# Swaps in a minibinder against a DUF7041 domain-containing protein

The target is a DUF7041 domain-containing protein from Araneoidea.

Target sequence: MDETKEMMNSNEQKFEANKVRVKIPPFWEEKPEIWFFQVEAQFSIVNINQEETKFNYLVAQLHPKFIENIWVIIQSNAKNKYSCAKSRLLSTFIESEKKALKNYLLESH

Starting minibinder: SLSEEERKELRELLAELKEEMRGREMIFDWLLSNAREKMRRGEDYEDNKDLEEYVLAIRRIRRRQNRRMQRIVRERLAQ

Predicted complex (target, then binder):
């Protein structure tokens, strides 16, 4: 089945007439706190406030390997899915740093 | 000509990227299906962007991710 063709007549040209869009990069696995900071600043600039909308942008940029980590959130009816996913992903980063430090200390010298 | 170790590394990279692409396509299908369902039900997007703009944004993200994965392969081969 053919996908519906949308005219992407707008181009990568300069912003015109105050048009502003989010430009969310792929999730930064090594710097998740900084990724969330800049993404949330963009959400504020364009008035994206709804948890569902922010969550959908997050999962669109998240590597699929993290989907299992947040699967219970994806399947829930929670109204705060973005906040829950952010907290869970940041906790995973903290644990990964603890393991990396432990491995470094075991491999000293 | 590629060494045996270089061939193994390239096969592993291609397998990883194939799995990532499969997973991302599942996610994009899920997101776009949810948006189509909202359109069918006549639901509006509550943020200051309409549902059509959201769909276009998701399509742009999919296209960029696909190009990124292709670029990773090209850069590895260029050494």
């Amino acid at each position: 089945m053919d996908e519906t063709k949308e005219m992407m007549n707008s181009n990568e040209q300069k912003f015109e007439a105050n048009k502003v869009r989010v430009k969310i990069p792929p999730f930064w696995e090594e710097k998740p706190e900084i990724w969330f900071f800049q993404v949330e600043a963009q959400f504020s600039i364009v008035n994206i406030n709804q948890e569902e909308t922010k969550f959908n942008y997050l999962v669109a940029q998240l590597h699929p390997k993290f989907i299992e980590n947040i699967w219970v959130i994806i399947q829930s009816n929670a109204k705060n899915k973005y906040s829950c996913a952010k907290s869970r992903l940041l906790s995973t980063f903290i644990e990964s740093e603890k393991k990396a430090l432990k491995n470094y200390l075991l491999e000293s010298h | 000509s590629l060494s045996e170790e270089e061939r193994k590394e390239l096969r592993e990279l291609l397998a990883e990227l194939k799995e990532e692409m499969r997973g991302r396509e599942m996610i994009f299908d899920w997101l776009l299906s949810n948006a189509r369902e909202k359109m069918r039900r006549g639901e509006d997007y509550e943020d200051n962007k309409d549902l059509e703009e959201y769909v276009l944004a998701i399509r742009r993200i999919r296209r960029r991710q696909n190009r990124r994965m292709q670029r990773i392969v090209r850069e590895r081969l260029a050494q």

Every structure and outcome here comes from computer prediction, and none has been measured in an experiment.

## 1. E20H+E46Y

E20H+E46Y ranks far worse than the starting design. In the binder's first helix, E20 rests against target H63, while E46, in the second helix, has no consistent partner. The mutant cannot be placed on the target with confidence, so its new contacts are unknown. A carboxylate may suit the target histidine better than another imidazole does, but the tyrosine could also be responsible.

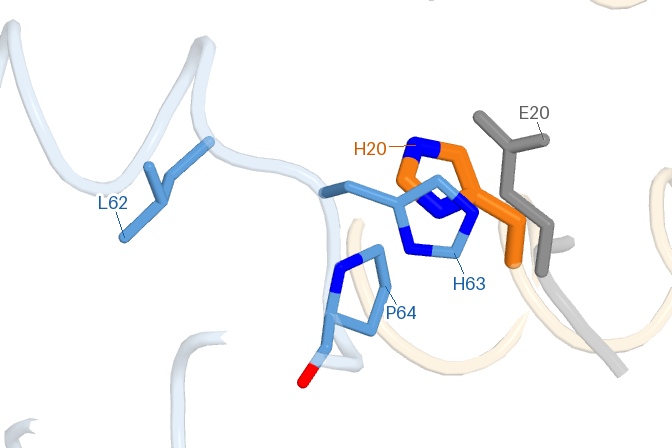
E20H is overlaid on the earlier pose near target L62, H63 and P64, with the old side chain in gray, the new one in orange and the target in blue. Here and below, any dashes link polar atoms that lie close in one sampled model; the description keeps to bonds found in a majority of the models.

## 2. W30Y+Q65H

This pair is expected to hurt badly. Binder W30 lays its indole against target I74, and binder Q65 hydrogen bonds to target Q61. Tyrosine offers a smaller nonpolar face, and histidine changes the reach and geometry of the polar group. Either could explain why no reliable complex emerges.

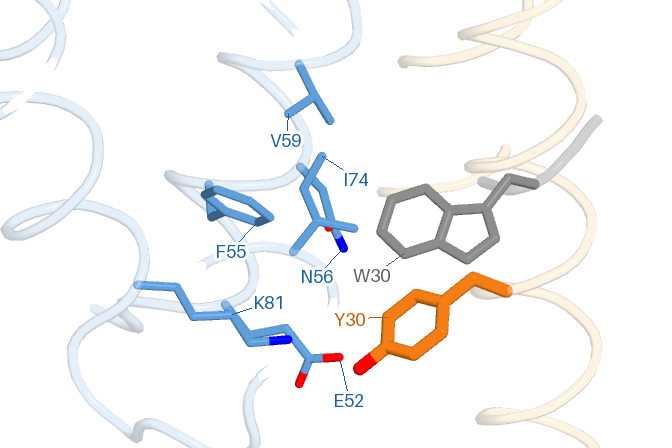
W30Y is overlaid on the earlier pose near target F55, V59 and I74.

## 3. E46H+D47G

With E46H+D47G, the design ranks much worse and has no dependable pose. Both positions lie in the second helix, where E46 makes no lasting contact and D47 only grazes target Q50. So little contact does not explain the drop, though glycine's flexibility might weaken the helix.

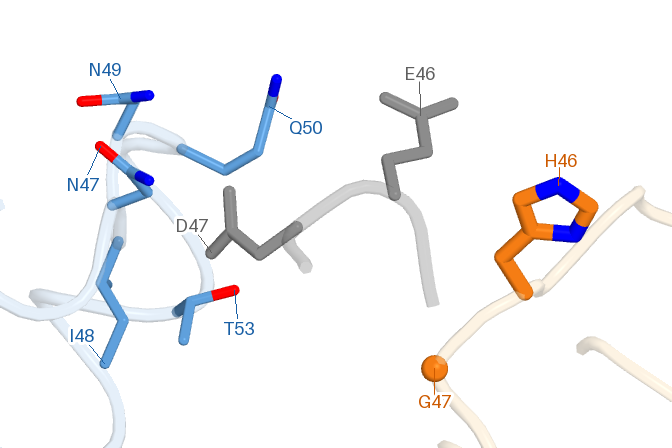
E46H and D47G are overlaid on the earlier pose near target N49, Q50 and T53.

## 4. R24L+Y54N+R59H

These three swaps are expected to hurt considerably, and the pose becomes uncertain. Binder R24 hydrogen bonds to the backbone of target L62 and leans on target P64. Binder Y54 hydrogen bonds to target N56 and packs against both it and target Y57, while binder R59 has no regular partner. Shortening the side chains at 24 and 54 plausibly removes support from both helices at once.

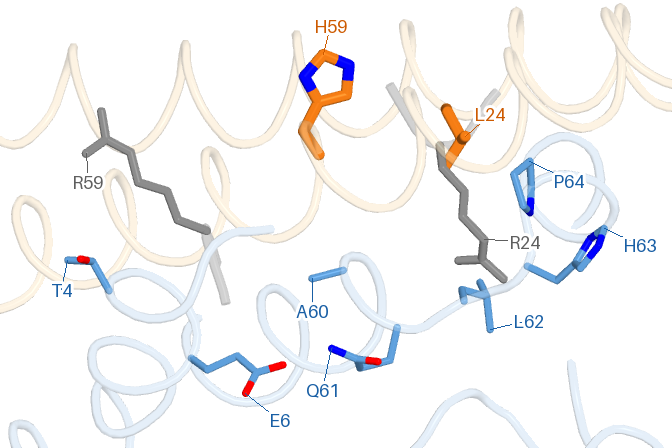
R24L and R59H are shown with target Q61, L62, H63 and P64.

## 5. L56T+R60N

The L56T+R60N mutant ranks far worse. Binder R60 lies against target R21, so removing its positive charge might seem useful, yet the mutant finds no convincing pose. The arginine's packing may be worth more than the repulsion costs. Alternatively, although binder L56 has no steady hold on the target, threonine and asparagine both favor helices less than the residues they replace.

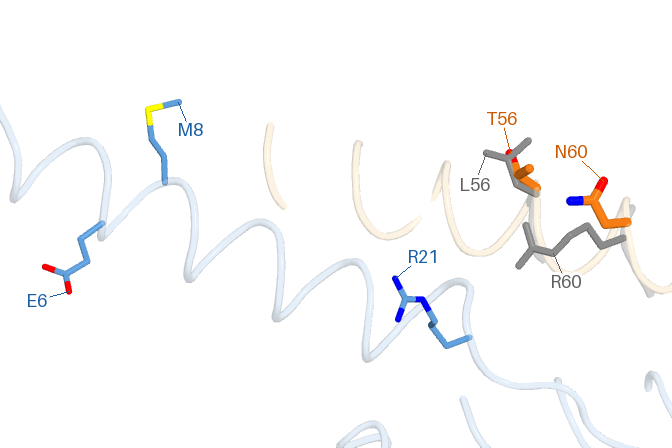
L56T and R60N are shown with target E6, M8 and R21.

## 6. D47S+A57E+R64T

Together, these swaps are expected to hurt a great deal. Binder A57 packs against target Y57, whereas binder D47 and R64 just brush target Q50 and I24, respectively. A long, charged glutamate may fit poorly where a methyl group meets an aromatic ring, but without a trustworthy pose that remains a guess.

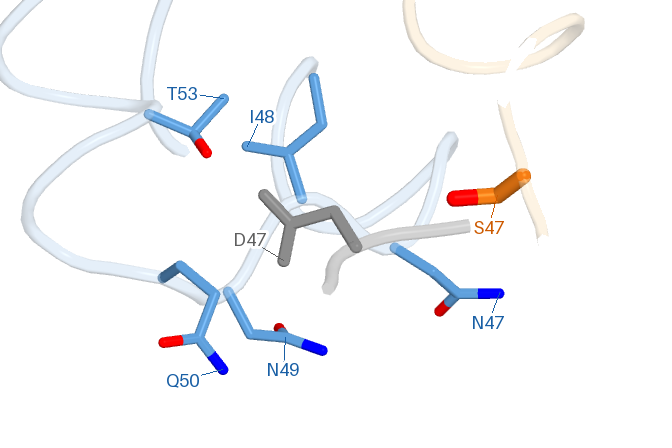
D47S is overlaid on the earlier pose near target N49, Q50 and T53.

## 7. K49L+Q65I

K49L+Q65I also ranks much worse, with no clear placement on the target. Binder K49 has no stable contact to lose, but isoleucine cannot reproduce the hydrogen bond from binder Q65 to target Q61. Along with mutant 2, this suggests that the glutamine matters in the starting pose, although neither mutant changes it alone.

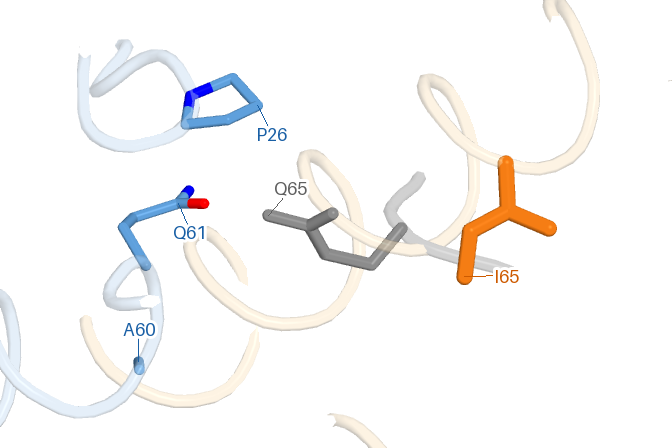
Q65I is overlaid on the earlier pose near target P26, A60 and Q61.

## 8. K38M+Y45F+R60L

This combination is expected to hurt severely and leaves the pose unresolved. Binder K38 forms a salt bridge with target E52, which neutral methionine cannot keep. Binder Y45 has no persistent contact. As in mutant 5, removing the charge of binder R60 beside target R21 brings no visible reward, though losing the salt bridge could mask one.

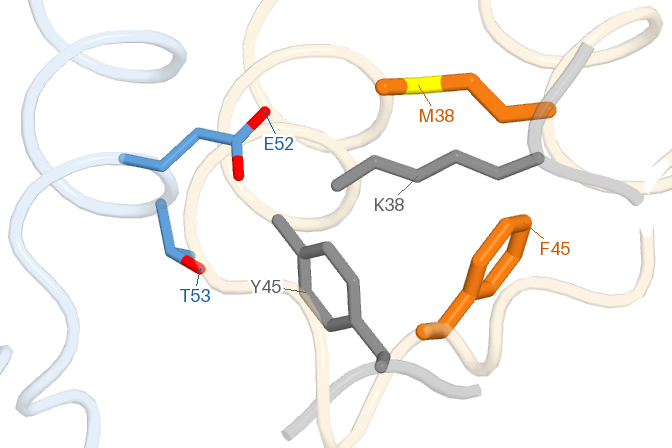
K38M and Y45F are overlaid on the earlier pose near target E52 and T53.

## 9. Y45V+D47N

The design ranks far worse with Y45V+D47N, so the starting sequence is still the best design so far. Apart from the light touch of binder D47 on target Q50, neither residue has a steady part in the interface. The contacts do not account for the loss of a credible pose.

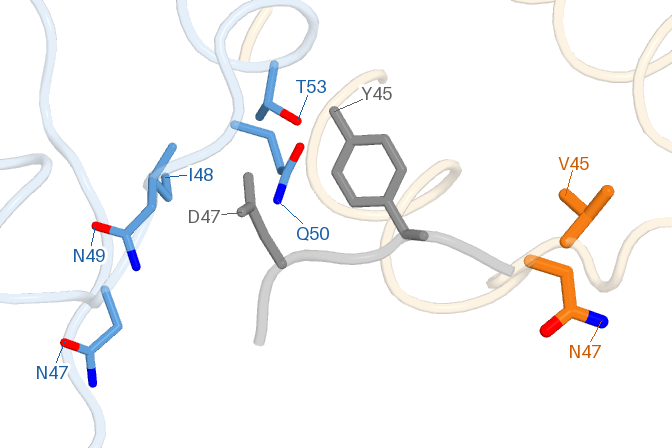
Y45V and D47N are overlaid on the earlier pose near target N49, Q50 and T53.

## 10. D44N+Y54F

D44N+Y54F is expected to help, and it becomes the best design so far. Binder position 44, in the loop between the helices, has no consistent contact before or after. Binder F54 gives up the tyrosine's hydrogen bond to target N56 but still packs against target N56 and Y57, and the pose shifts.

The hydroxyl is therefore dispensable in this mutant. Set beside Y54N in mutant 4, this suggests that the ring is the useful part, although the loop swap may share the credit.

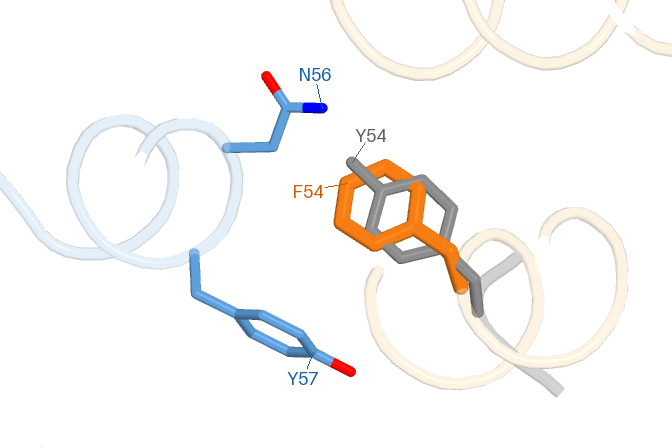
Y54F is shown with target N56 and Y57.

## 11. R24Y+L51F

Added to mutant 10, R24Y+L51F ranks far better and is carried forward. Binder Y24 lacks the arginine's hydrogen bond to the backbone of target L62, but packs against target H63 as well as P64. Histidine and proline both offer rings for an aromatic face to lie on. Binder position 51, which had no steady contact as leucine, now reaches target N56, Y57 and A60.

The pose shifts again. Binder E20 gains a hydrogen bond to target H63, binder D50 forms a salt bridge with target R21, and binder L31 packs on target V59. In exchange, binder I27, F28 and L31 lose their contacts with target V59, A60 and N56, respectively. The new aromatic packing probably drives the gain, but the two swaps cannot be ranked separately.

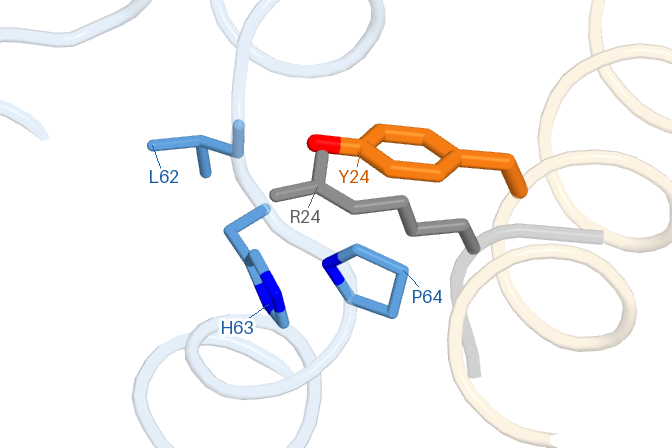
R24Y is shown with target L62, H63 and P64, with the old binder overlaid on the new pose.

## 12. A57V+Q70R

Compared with mutant 11, A57V+Q70R is expected to hurt greatly. Binder A57 now only skims target V20, and binder Q70 has no regular partner. No reliable pose remains. Valine's branched side chain is bulkier than alanine's and less comfortable in a helix, which may matter more than the sparse contacts suggest.

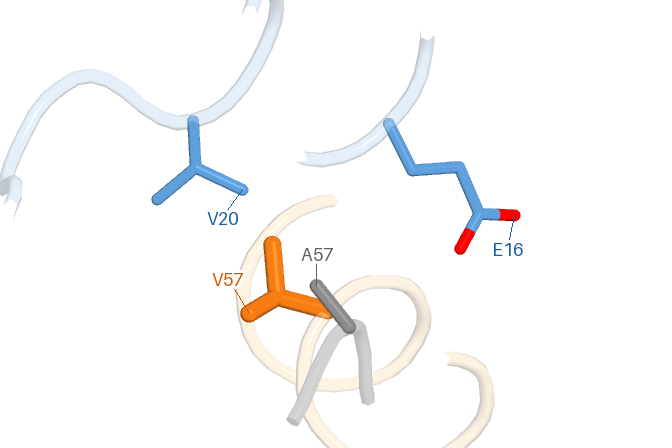
A57V is overlaid on the earlier pose near target E16 and V20.

## 13. N44S+R68Y

N44S+R68Y ranks worse than the best design so far. Serine in the binder's loop loses the faint contact that N44 makes with target Q50, and binder position 68 has no steady partner as either residue. Elsewhere, binder I58 comes away from target A60. These small changes offer no clear explanation.

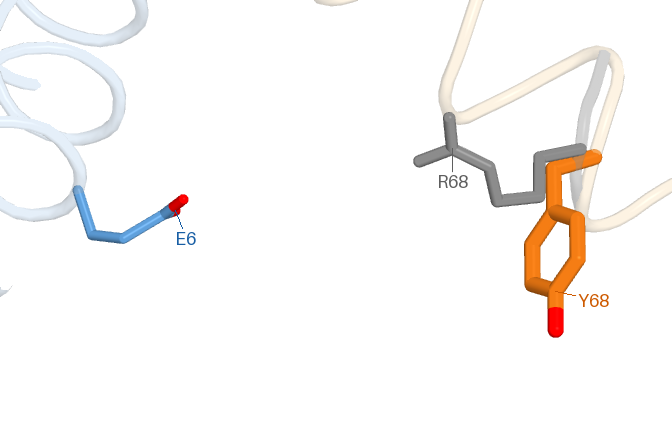
R68Y is shown with target E6.

## 14. A57V+R64W

This mutant ranks much worse than mutant 11. Binder V57 packs against target F15, and binder W64 against target T4, where the old residues only grazed target V20 and Q13. But the pose moves, pulling binder F54 off target V20 and binder I58 off target A60. The new contacts toward the target's N terminus seem a poor trade for that packing. Both mutants carrying A57V fare badly, which casts suspicion on valine without isolating it.

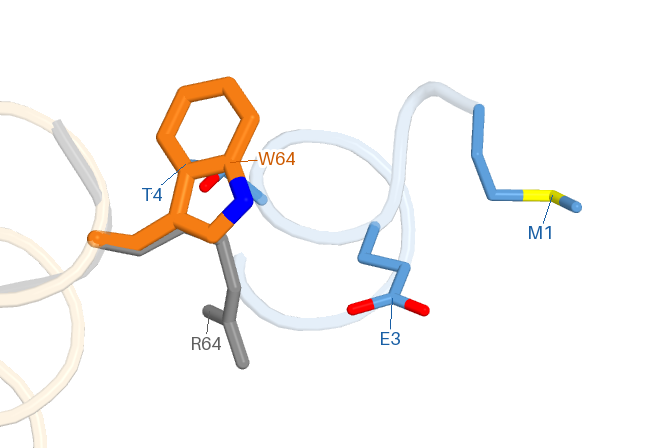
R64W is shown with target M1, E3 and T4, with the old binder overlaid on the new pose.

## 15. L31F+R62E

L31F+R62E is expected to hurt heavily, and its placement is uncertain. Binder L31 sits against target V59 and A60, where a rigid phenyl ring may be too large. Binder R62 packs on target P26 and hydrogen bonds to target Q61. Glutamate is shorter, has the opposite charge and cannot donate that bond, so either swap could be costly.

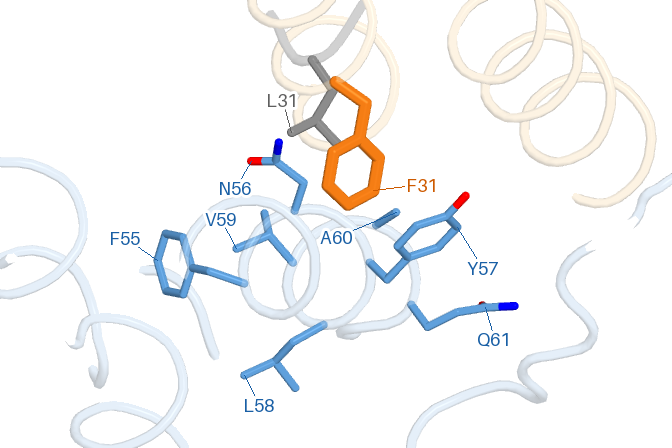
L31F is overlaid on the earlier pose near target N56, V59 and A60.

## 16. L31M+D47Q

With L31M+D47Q, the design again ranks far worse than mutant 11. Binder M31 keeps the leucine's contacts with target V59 and A60 and adds target N56. Binder Q47 lightly touches target Q50, T53 and Y57, where the aspartate had no steady partner. These contacts do not explain the result, and touching more of the target is evidently no guarantee of a better prediction.

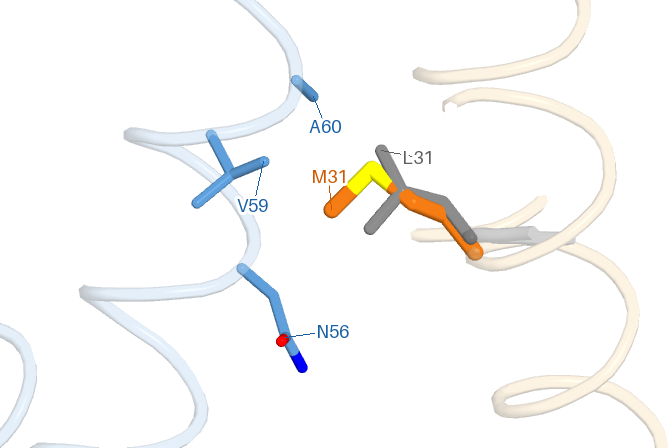
L31M is shown with target N56, V59 and A60.

## 17. N34D+F51I+M69A

These swaps are expected to help, and the mutant replaces mutant 11 as the best design so far. Binder position 34, previously without a steady contact, now hydrogen bonds to target N56, whose amide can donate to a carboxylate. Binder I51 keeps the phenylalanine's packing on target N56 and Y57 but trades A60 for T53. Binder position 69 remains without a stable partner.

Nearby, binder D47 packs against and hydrogen bonds to target T53, and binder L31 regains target N56. Binder I58 loses target A60, and binder R62 loses target P26. A closer fit around target T53 and N56 may outweigh those losses, though no single swap can be credited.

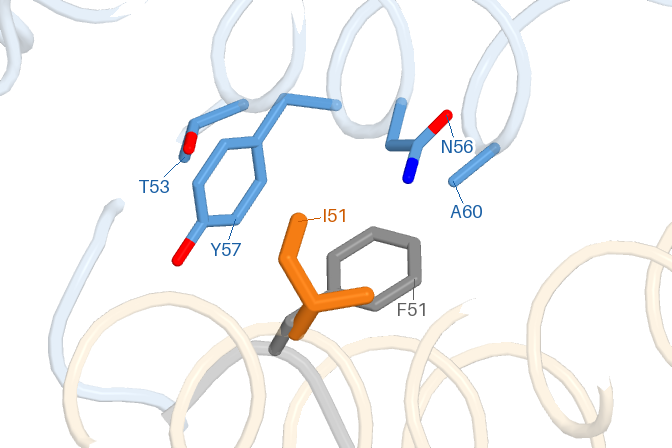
F51I is shown with target T53, N56, Y57 and A60.

## What this target wants

Mutant 17 is the best design overall. It carries R24Y+N34D+D44N+L51I+Y54F+M69A, ranks far better than the start and has a confidently predicted interface.

Final sequence: SLSEEERKELRELLAELKEEMRGYEMIFDWLLSDAREKMRRGENYEDNKDIEEFVLAIRRIRRRQNRRAQRIVRERLAQ

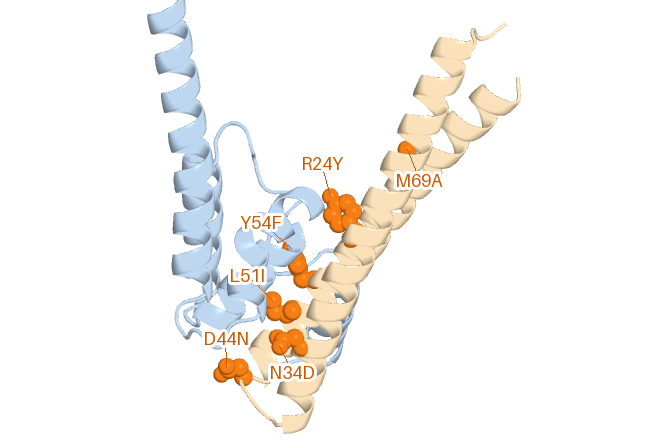
The final complex is shown with the target in pale blue, the binder in pale orange and the side chains that differ from the start as orange spheres.

The predictions favor a largely nonpolar center supplied by both binder helices. In the first, an aromatic Y24 covers target H63 and P64, I27 meets target P64 and I67, W30 meets target I74, and L31 fits against target N56, V59 and A60. In the second, a hydrophobic residue at 51 packs on target N56 and Y57, with isoleucine also reaching T53. The ring of binder F54 lies against target V20, Y57, A60 and Q61.

Around that center, the favored design has matched polar partners. The binder's acidic E20, D34 and D47 hydrogen bond to target H63, N56 and T53, respectively. Its basic K38 forms a salt bridge with target E52, and its R62 hydrogen bonds to target Q61.

The predictions discourage replacing binder L31 with phenylalanine or methionine, enlarging A57, substituting D47, or removing the positive charges at 38 and 62. They also give no support to trading central packing for contacts near the target's N terminus. Every mutant combines several swaps, so these cautions apply most firmly to the combinations tried.